Mutating a minibinder against the molybdopterin synthase catalytic subunit

A protein surface that mixes aromatic and other nonpolar side chains with lysines and glutamates poses a chemical problem: a partner must shield the greasy groups from water without leaving charges or hydrogen-bonding groups stranded. The site studied here, on the catalytic subunit of bacterial molybdopterin synthase, was such a surface, spread across helices, strands and loops.

Target sequence: MERKVALLEQAIQLDDFYPFLQDDVAGGICLFIGTIRNKNQNKAVKSLDMEAYPPMAVKQINLLIDQAGATWPIQKVVMAHRTGPLKIGDIAVLIGVTCVHRAEAFKACQWLIDRLKEEVPIWKNEFYEDGSSWLVPHP

Starting minibinder, 64 residues: DIDERFMLKIVRDPSDPERPYILYVMDKDENGNFIVRLRLRIAEEAVEPTVKRAKKAGIETVVE

Modelled complex:
Amino acid sequence: MERKVALLEQAIQLDDFYPFLQDDVAGGICLFIGTIRNKNQNKAVKSLDMEAYPPMAVKQINLLIDQAGATWPIQKVVMAHRTGPLKIGDIAVLIGVTCVHRAEAFKACQWLIDRLKEEVPIWKNEFYEDGSSWLVPHP
Amino acid sequence: DIDERFMLKIVRDPSDPERPYILYVMDKDENGNFIVRLRLRIAEEAVEPTVKRAKKAGIETVVE
């Protein structure tokens, strides 16, 4: 199993990761792309900032990938998360899983995003058009 | 298992009533002393979810 893990202060571009996920033996690539919505808490979202300590977050991401690789026959995996300021519609998280068969790719991809949200310490600071703000662990 | 490299500390500071807690994210330096790497003001509602995630991650968390 090969992996790419990234915490990026720059915009996440699918094209930077998709070539890595390609494998001639694989019949399935599953992608999850988490984006920033224009509304939360019944308020119009102006901007967001994703806060993380990268060594701590990367360690937890690698532990999740190790667990997924022990559970499913994964060929390749990408877990990239945006940090710092980001805008509505930006990619906050990109998960890619490449397997020989699509069923394992779907299962592993879903498991990884669910566990990332539960176990990886990243905080989301949302700023609203009314000047208020809200900082919570990233759901 | 607890990962001894990292620690979170959450301290109540009501000077900002919307975010009455300060979260310190710390790791060890070369001498084994904890140093603060990230400092965030968080809402009261963020305390329990932060502690829960840290526990699942094996990271020691202190709430004062």

Nothing was measured in a lab: structures were predicted, and each effect was judged from the computed interface. At each step a script chose mutations and applied them to the baseline, meaning the best design so far. The starting binder faced the target with three strands, a helix and nearby loops.

The first step combined F6L, L38V and R41E and gave a far poorer predicted binder. Binder F6, on the first strand, had rested against target Y53, P55, M56 and K59. On the third strand, binder L38 had met target E51, A52 and W123, while binder R41 only grazed target L135. The variant could not be placed reliably on the target. Shrinking two nonpolar side chains plausibly removed needed packing, although the charge reversal may have contributed.

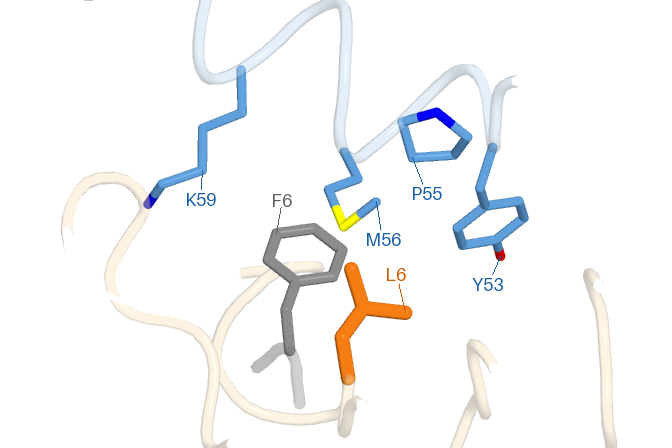
Binder F6L with target Y53, P55, M56 and K59, showing the old side chain in gray, the new one in orange and target residues in blue. Only one of the repeated predictions is pictured each time, with dashes for its possible hydrogen bonds; the discussion ignores those that don't recur across predictions.

L8V with T50M was predicted to destabilize the complex. On the binder's first strand, L8 had reached target M56, whereas the shorter valine made no consistent contact. In the binder's helix, T50 had hydrogen-bonded to target W123; methionine lay against target W123 and L135 without that bond. Binder R53 also shifted a hydrogen bond from the backbone of target H138 to that of P137. The added nonpolar contact apparently did not repay the losses.

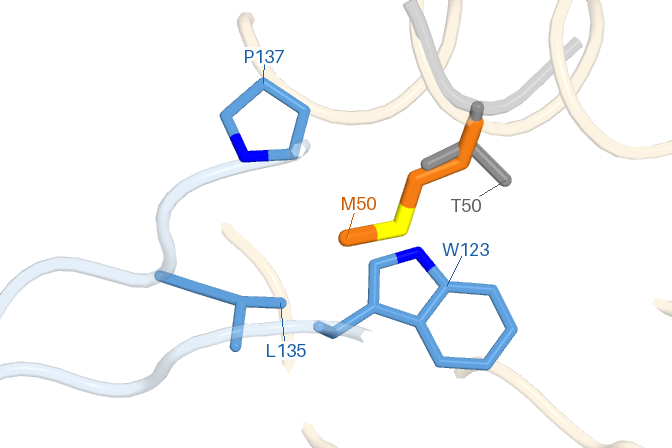
Binder T50M beside target W123, L135 and P137.

Pairing R5I with V25T produced a much poorer predicted binder. Binder R5, in a loop, had no regular partner on the target, but binder V25, on the second strand, had nestled among target Y53, M56 and W123. No dependable arrangement of the complex emerged. Threonine is about the size of valine, so the likely cost was a hydroxyl in a nonpolar setting, though the mutations were not tested separately.

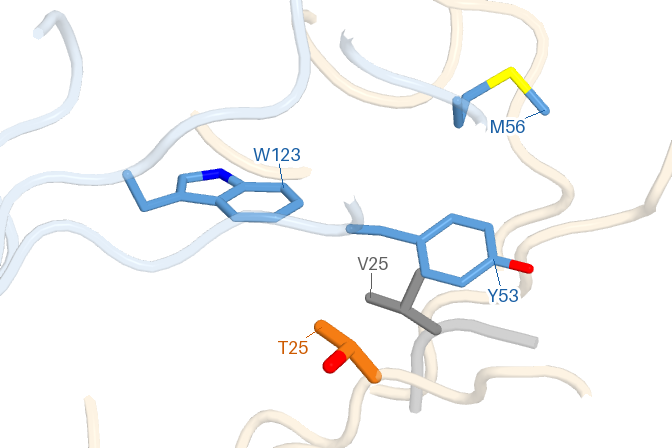
Binder V25T among target Y53, M56 and W123.

Next came R19F and A46S, which together were predicted to destabilize the complex. The binder's loop residue R19 had hydrogen-bonded to target N125 and S133, while phenylalanine simply leaned on target S133 and L135. In the binder's helix, A46 had only skimmed target L135, V136 and P137, and serine added a hydrogen bond to the L135 backbone. That gain may have been too little to replace the arginine's polar contacts.

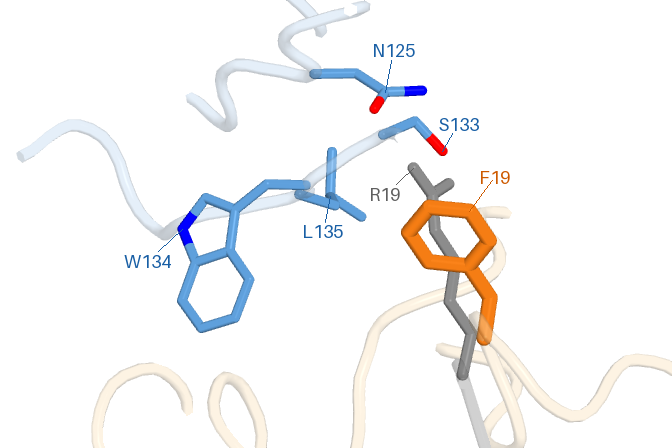
Binder R19F with target N125, S133, W134 and L135.

F6D, K56N and A57N made a far poorer predicted binder. In the binder's helix, K56 had formed a salt bridge with target E118 and touched target E119, and A57 had sat against target Q60. The variant's position on the target was uncertain. Asparagine cannot keep a salt bridge, and aspartate is a poor substitute for the binder's F6 ring beside target Y53, P55 and M56, so either loss could have mattered.

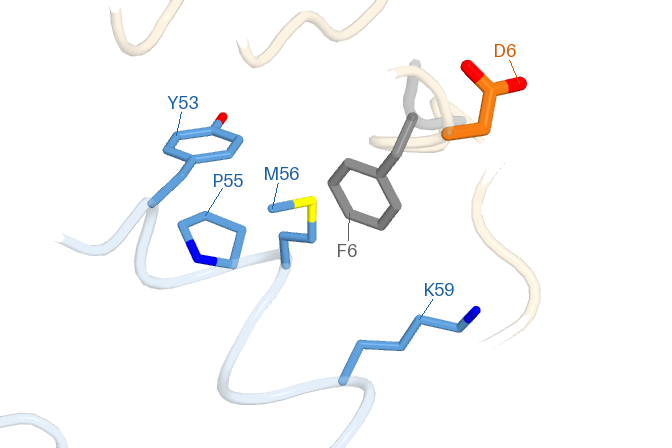
Binder F6D, overlaid on the baseline pose, with target Y53, P55, M56 and K59.

The combination of L8R and R37D was predicted to destabilize the complex severely. Binder R37, on the third strand, had lain along target Y53 and hydrogen-bonded to it, and binder L8 had touched target M56. With no trustworthy model of the variant's contacts, the explanation is an inference: arginine put a charge against methionine, while aspartate shortened the side chain next to the tyrosine and reversed its charge.

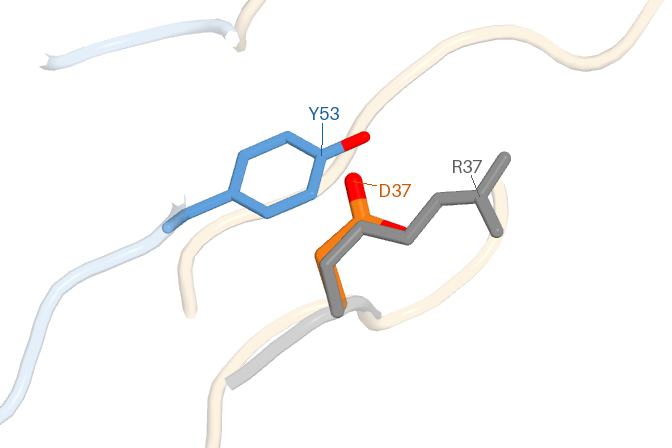
Binder R37D, overlaid on the baseline pose, next to target Y53.

With L40V and A46V, the design became a much poorer predicted binder. Binder L40, on the third strand, had contacted target E51 and W123, and binder A46 had sat at the fringe of target L135, V136 and P137. The prediction settled on no clear binding mode. Valine may have been too short at the first site, or too bulky at the second, where its branching also suits a helix less well.

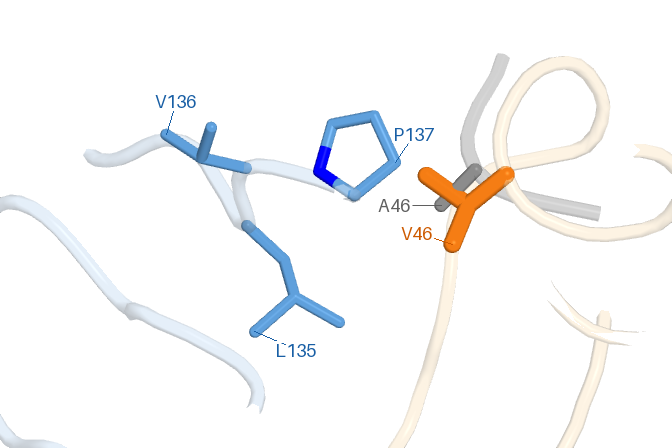
Binder A46V near target L135, V136 and P137.

V25W plus P49L was predicted to destabilize the complex greatly. Binder V25 had fitted against target Y53, M56 and W123, and binder P49, in the helix, against target P137. Again the variant could not be positioned with confidence. Tryptophan probably overfilled the space that valine occupied, although replacing the proline could also have altered the helix. The starting design was still the baseline.

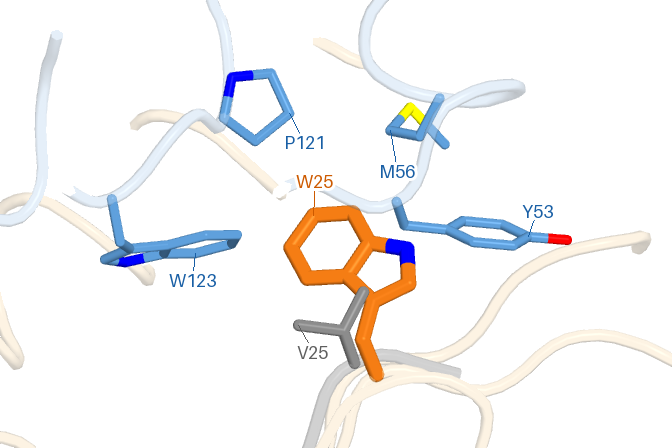
Binder V25W with target Y53, M56, P121 and W123.

L8F, V36P and R37V gave a better predicted binder, and all three were carried forward. Where leucine had reached only target M56, binder F8 spanned target M56, P121 and W123. Binder V37 stayed against target Y53 without the arginine's hydrogen bond, and binder position 36 made no lasting contact before or after. Binder R53 gained contact with target P121 and traded a backbone hydrogen bond at target K117 for one at P137, while binder T50 lost its hydrogen bond and close packing with target W123. Fuller coverage of the nonpolar patch by the ring is an attractive explanation, but the gain belonged to the set.

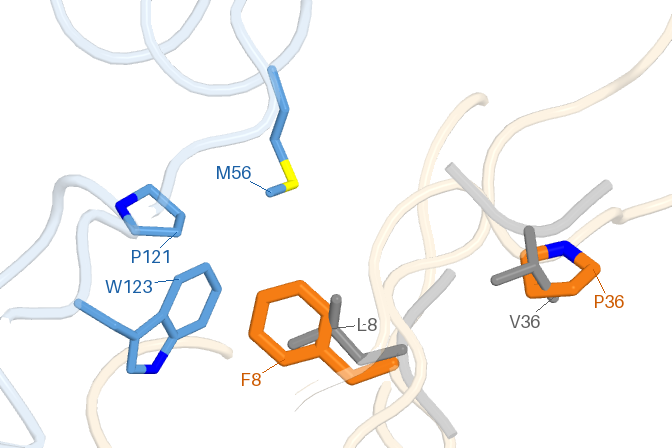
Binder L8F and V36P with target M56, P121 and W123.

On this baseline, D3I, R5Y and V37F were predicted to destabilize the complex strongly. The binder's loop residue D3 had formed a salt bridge with target K59, and isoleucine made no regular contact in its place. Binder position 5 remained peripheral, and binder F37 still met target Y53. Binder R53, however, lost its packing against target E118 and E119. Weaker engagement of the site's charged residues may account for the result.

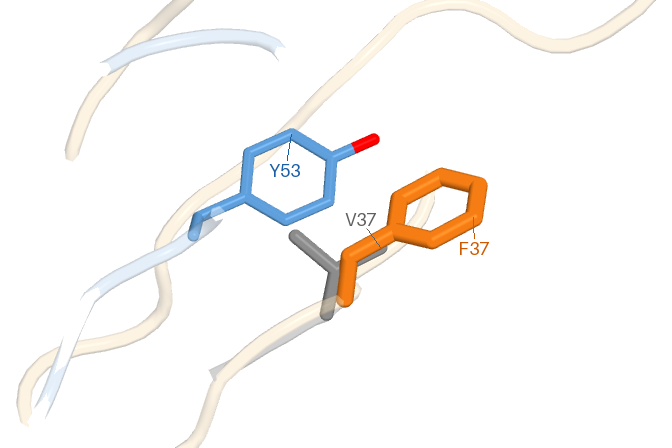
Binder V37F beside target Y53.

A step with I42M, K56T and A57K yielded a far poorer predicted binder. On the binder's third strand, methionine kept the isoleucine's contact with target L135. Binder T56 lost the salt bridge to target E118, and binder K57 lay against target E119, giving up the alanine's packing and backbone hydrogen bond with target Q60. Binder F8 also let go of target P121, and binder R53 of target E118 and E119. A lysine one position along the helix apparently could not stand in for the original.

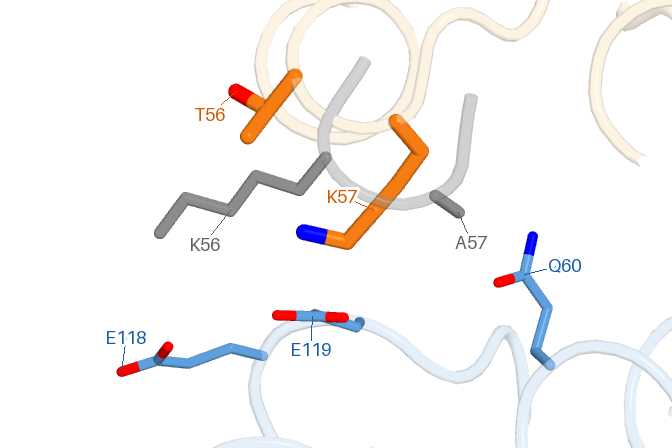
Binder A57K and K56T with target Q60, E118 and E119.

Together, F8W, V37H and I59L were predicted to destabilize the complex. Binder W8 reached the same target residues as phenylalanine, and binder H37 remained on target Y53. The binder's loop residue I59 had pressed against target M56, but leucine only brushed target M56 and Q60. Binder R53 again came away from target E118 and E119. Looser packing around the methionine is one possible cause, and the larger ring found no new partner to offset it.

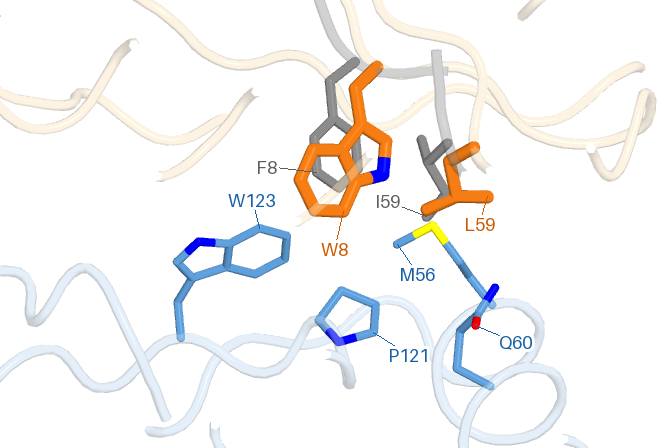
Binder F8W and I59L with target M56, Q60, P121 and W123.

The variant carrying I42W and A57V was a poorer predicted binder. Binder W42 touched target W123 as well as L135, and binder V57 touched target Q60 and E119 but lacked the backbone hydrogen bond to Q60. Elsewhere, binder F8 and R53 both lost target P121, and binder R19 lost its hydrogen bond to target N125. The bulkier side chains may have won local contacts at the expense of the wider fit.

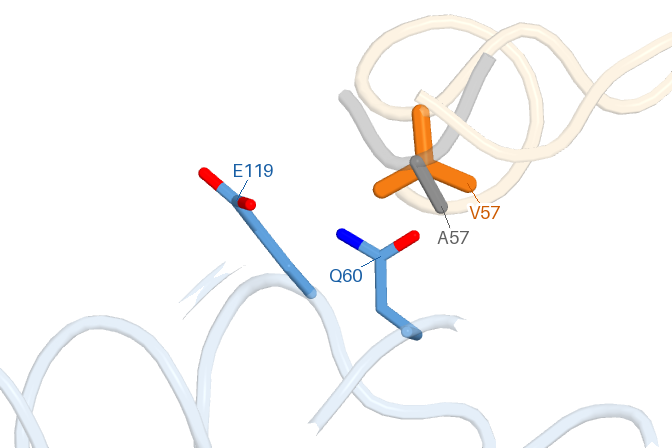
Binder A57V next to target Q60 and E119.

R19M, L40I and A57H were predicted to destabilize the complex by a wide margin. Binder M19 only skirted target N125 and S133, to which arginine had hydrogen-bonded. Binder I40 kept the leucine's contacts with target E51 and W123, while binder H57 left target Q60 for E119. Binder F8 lost target P121, and binder R53 lost target E119 and P121. This fitted the idea that extra bulk at binder position 57 disturbs its neighbors, though the missing hydrogen bonds could matter as much.

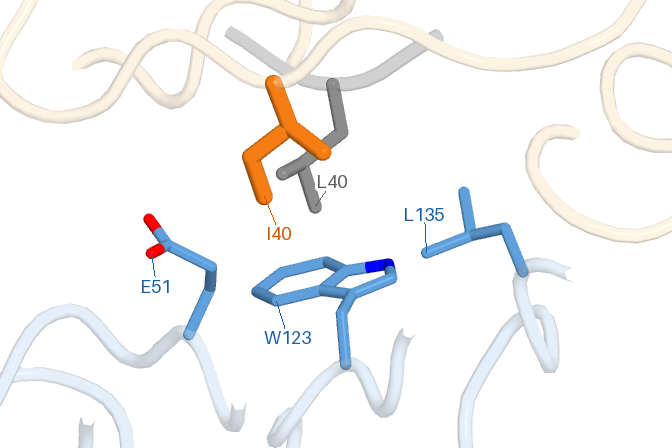
Binder L40I with target E51, W123 and L135.

Y24H with T50N was predicted to stabilize the complex, and both mutations entered the baseline. Binder position 24, on the second strand, had no consistent target contact with either side chain. Binder T50 had been making only glancing contact with target W123 and P137, whereas asparagine hydrogen-bonded to W123. Binder A46 also settled against target P137, although hydrogen bonds from binder R19 to target N125 and from binder R53 to the target P137 backbone disappeared. Asparagine's longer polar reach plausibly suited the tryptophan, but an indirect effect of Y24H could not be excluded.

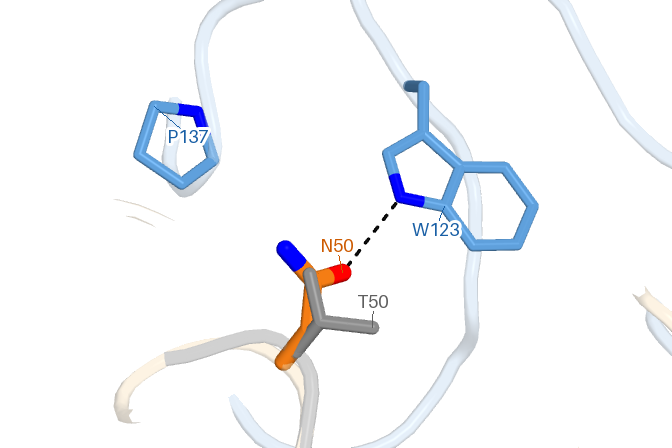
Binder T50N beside target W123 and P137.

P36V and V37R, which restored two starting residues, gave a poorer predicted binder. Binder R37 regained its hydrogen bond to target Y53, and binder position 36 still had no regular target partner. Binder A57 gained packing against target Q60, while binder A43 lost contact with target W134. These contacts did not readily explain the decline. The result did suggest that the earlier gain from L8F, V36P and R37V had not come from the phenylalanine alone.

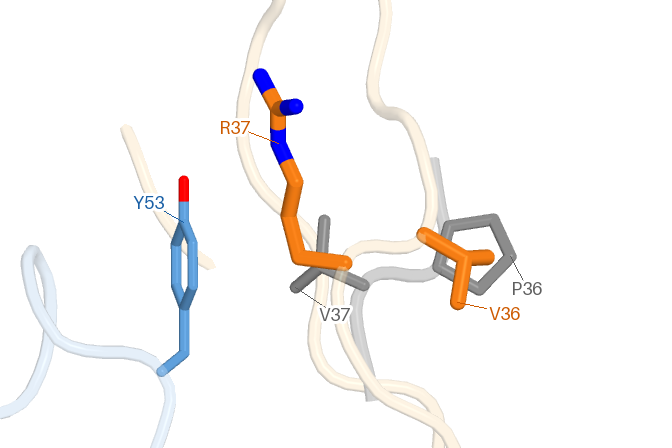
Binder V37R and P36V with target Y53.

Introducing F8I, A46M and K56Y made the design a far poorer predicted binder. Binder F8 had covered target M56, P121 and W123, binder A46 had sat against target P137, and binder K56 had paired with target E118. No reliable placement was found. Removing the ring, crowding a small residue's site and eliminating the salt bridge were all credible causes.

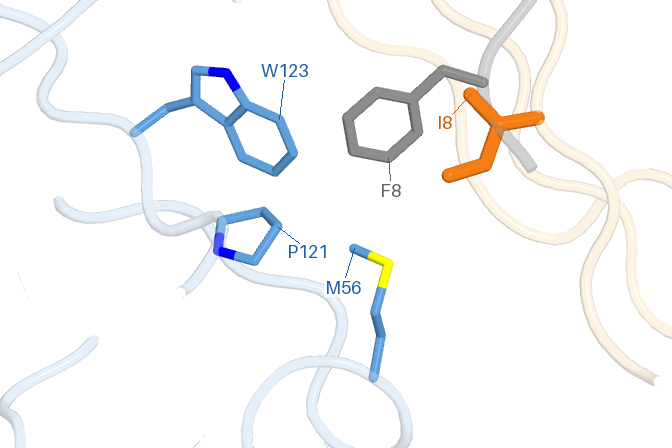
Binder F8I, overlaid on the baseline pose, with target M56, P121 and W123.

R5V, V37H and N50W were predicted to destabilize the complex sharply. Binder R5 had been only marginally in touch with target P55 and K59, binder V37 had rested on target Y53, and binder N50 had hydrogen-bonded to target W123. The variant's binding mode was left unresolved. Tryptophan may have been too large for the asparagine's place, although V37H had also appeared in an earlier unfavorable step.

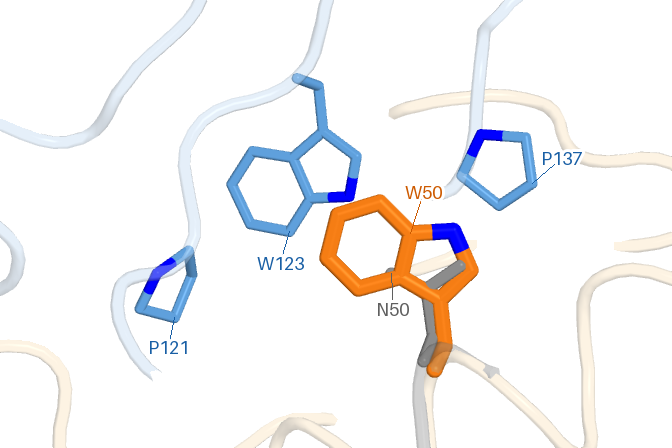
Binder N50W, overlaid on the baseline pose, with target P121, W123 and P137.

The best design overall carried L8F, Y24H, V36P, R37V and T50N. It was a far better predicted binder than the start, and its interface was modelled with confidence.

Final sequence: DIDERFMFKIVRDPSDPERPYILHVMDKDENGNFIPVLRLRIAEEAVEPNVKRAKKAGIETVVE

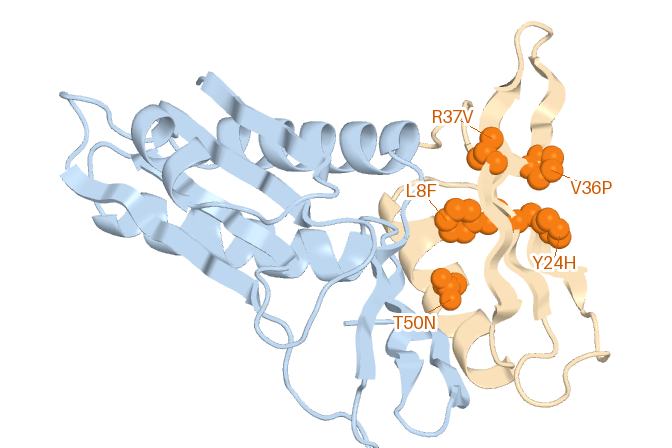
The whole final complex, with the target in pale blue, the binder in pale orange and the side chains that differ from the start as orange spheres.

Because mutations always came in groups, preferences at single positions remain inferences. The predictions favored a closely fitted nonpolar face over target Y53, M56, P121 and W123. The binder supplied it with phenylalanines at 6 and 8, compact valines at 25 and 37, leucines at 23, 38 and 40, and isoleucine at 59, with proline at 36 accompanying the neighboring valine. Binder I42 and P49 extended that face to target L135 and P137.

Around it, the predictions favored matched polar groups: an acid at binder position 3 for target K59, lysine at 56 and arginine at 53 facing target E118 and E119, and a modest hydrogen-bonding side chain at 50 for target W123. Binder D27 hydrogen-bonded to target Y53, though like binder L23 and R53 it was never varied. Alanine was preferred at binder positions 46 and 57. The predictions argued against putting polar or charged groups into the nonpolar core, trimming or overfilling its side chains, and giving up the salt bridges at its edge.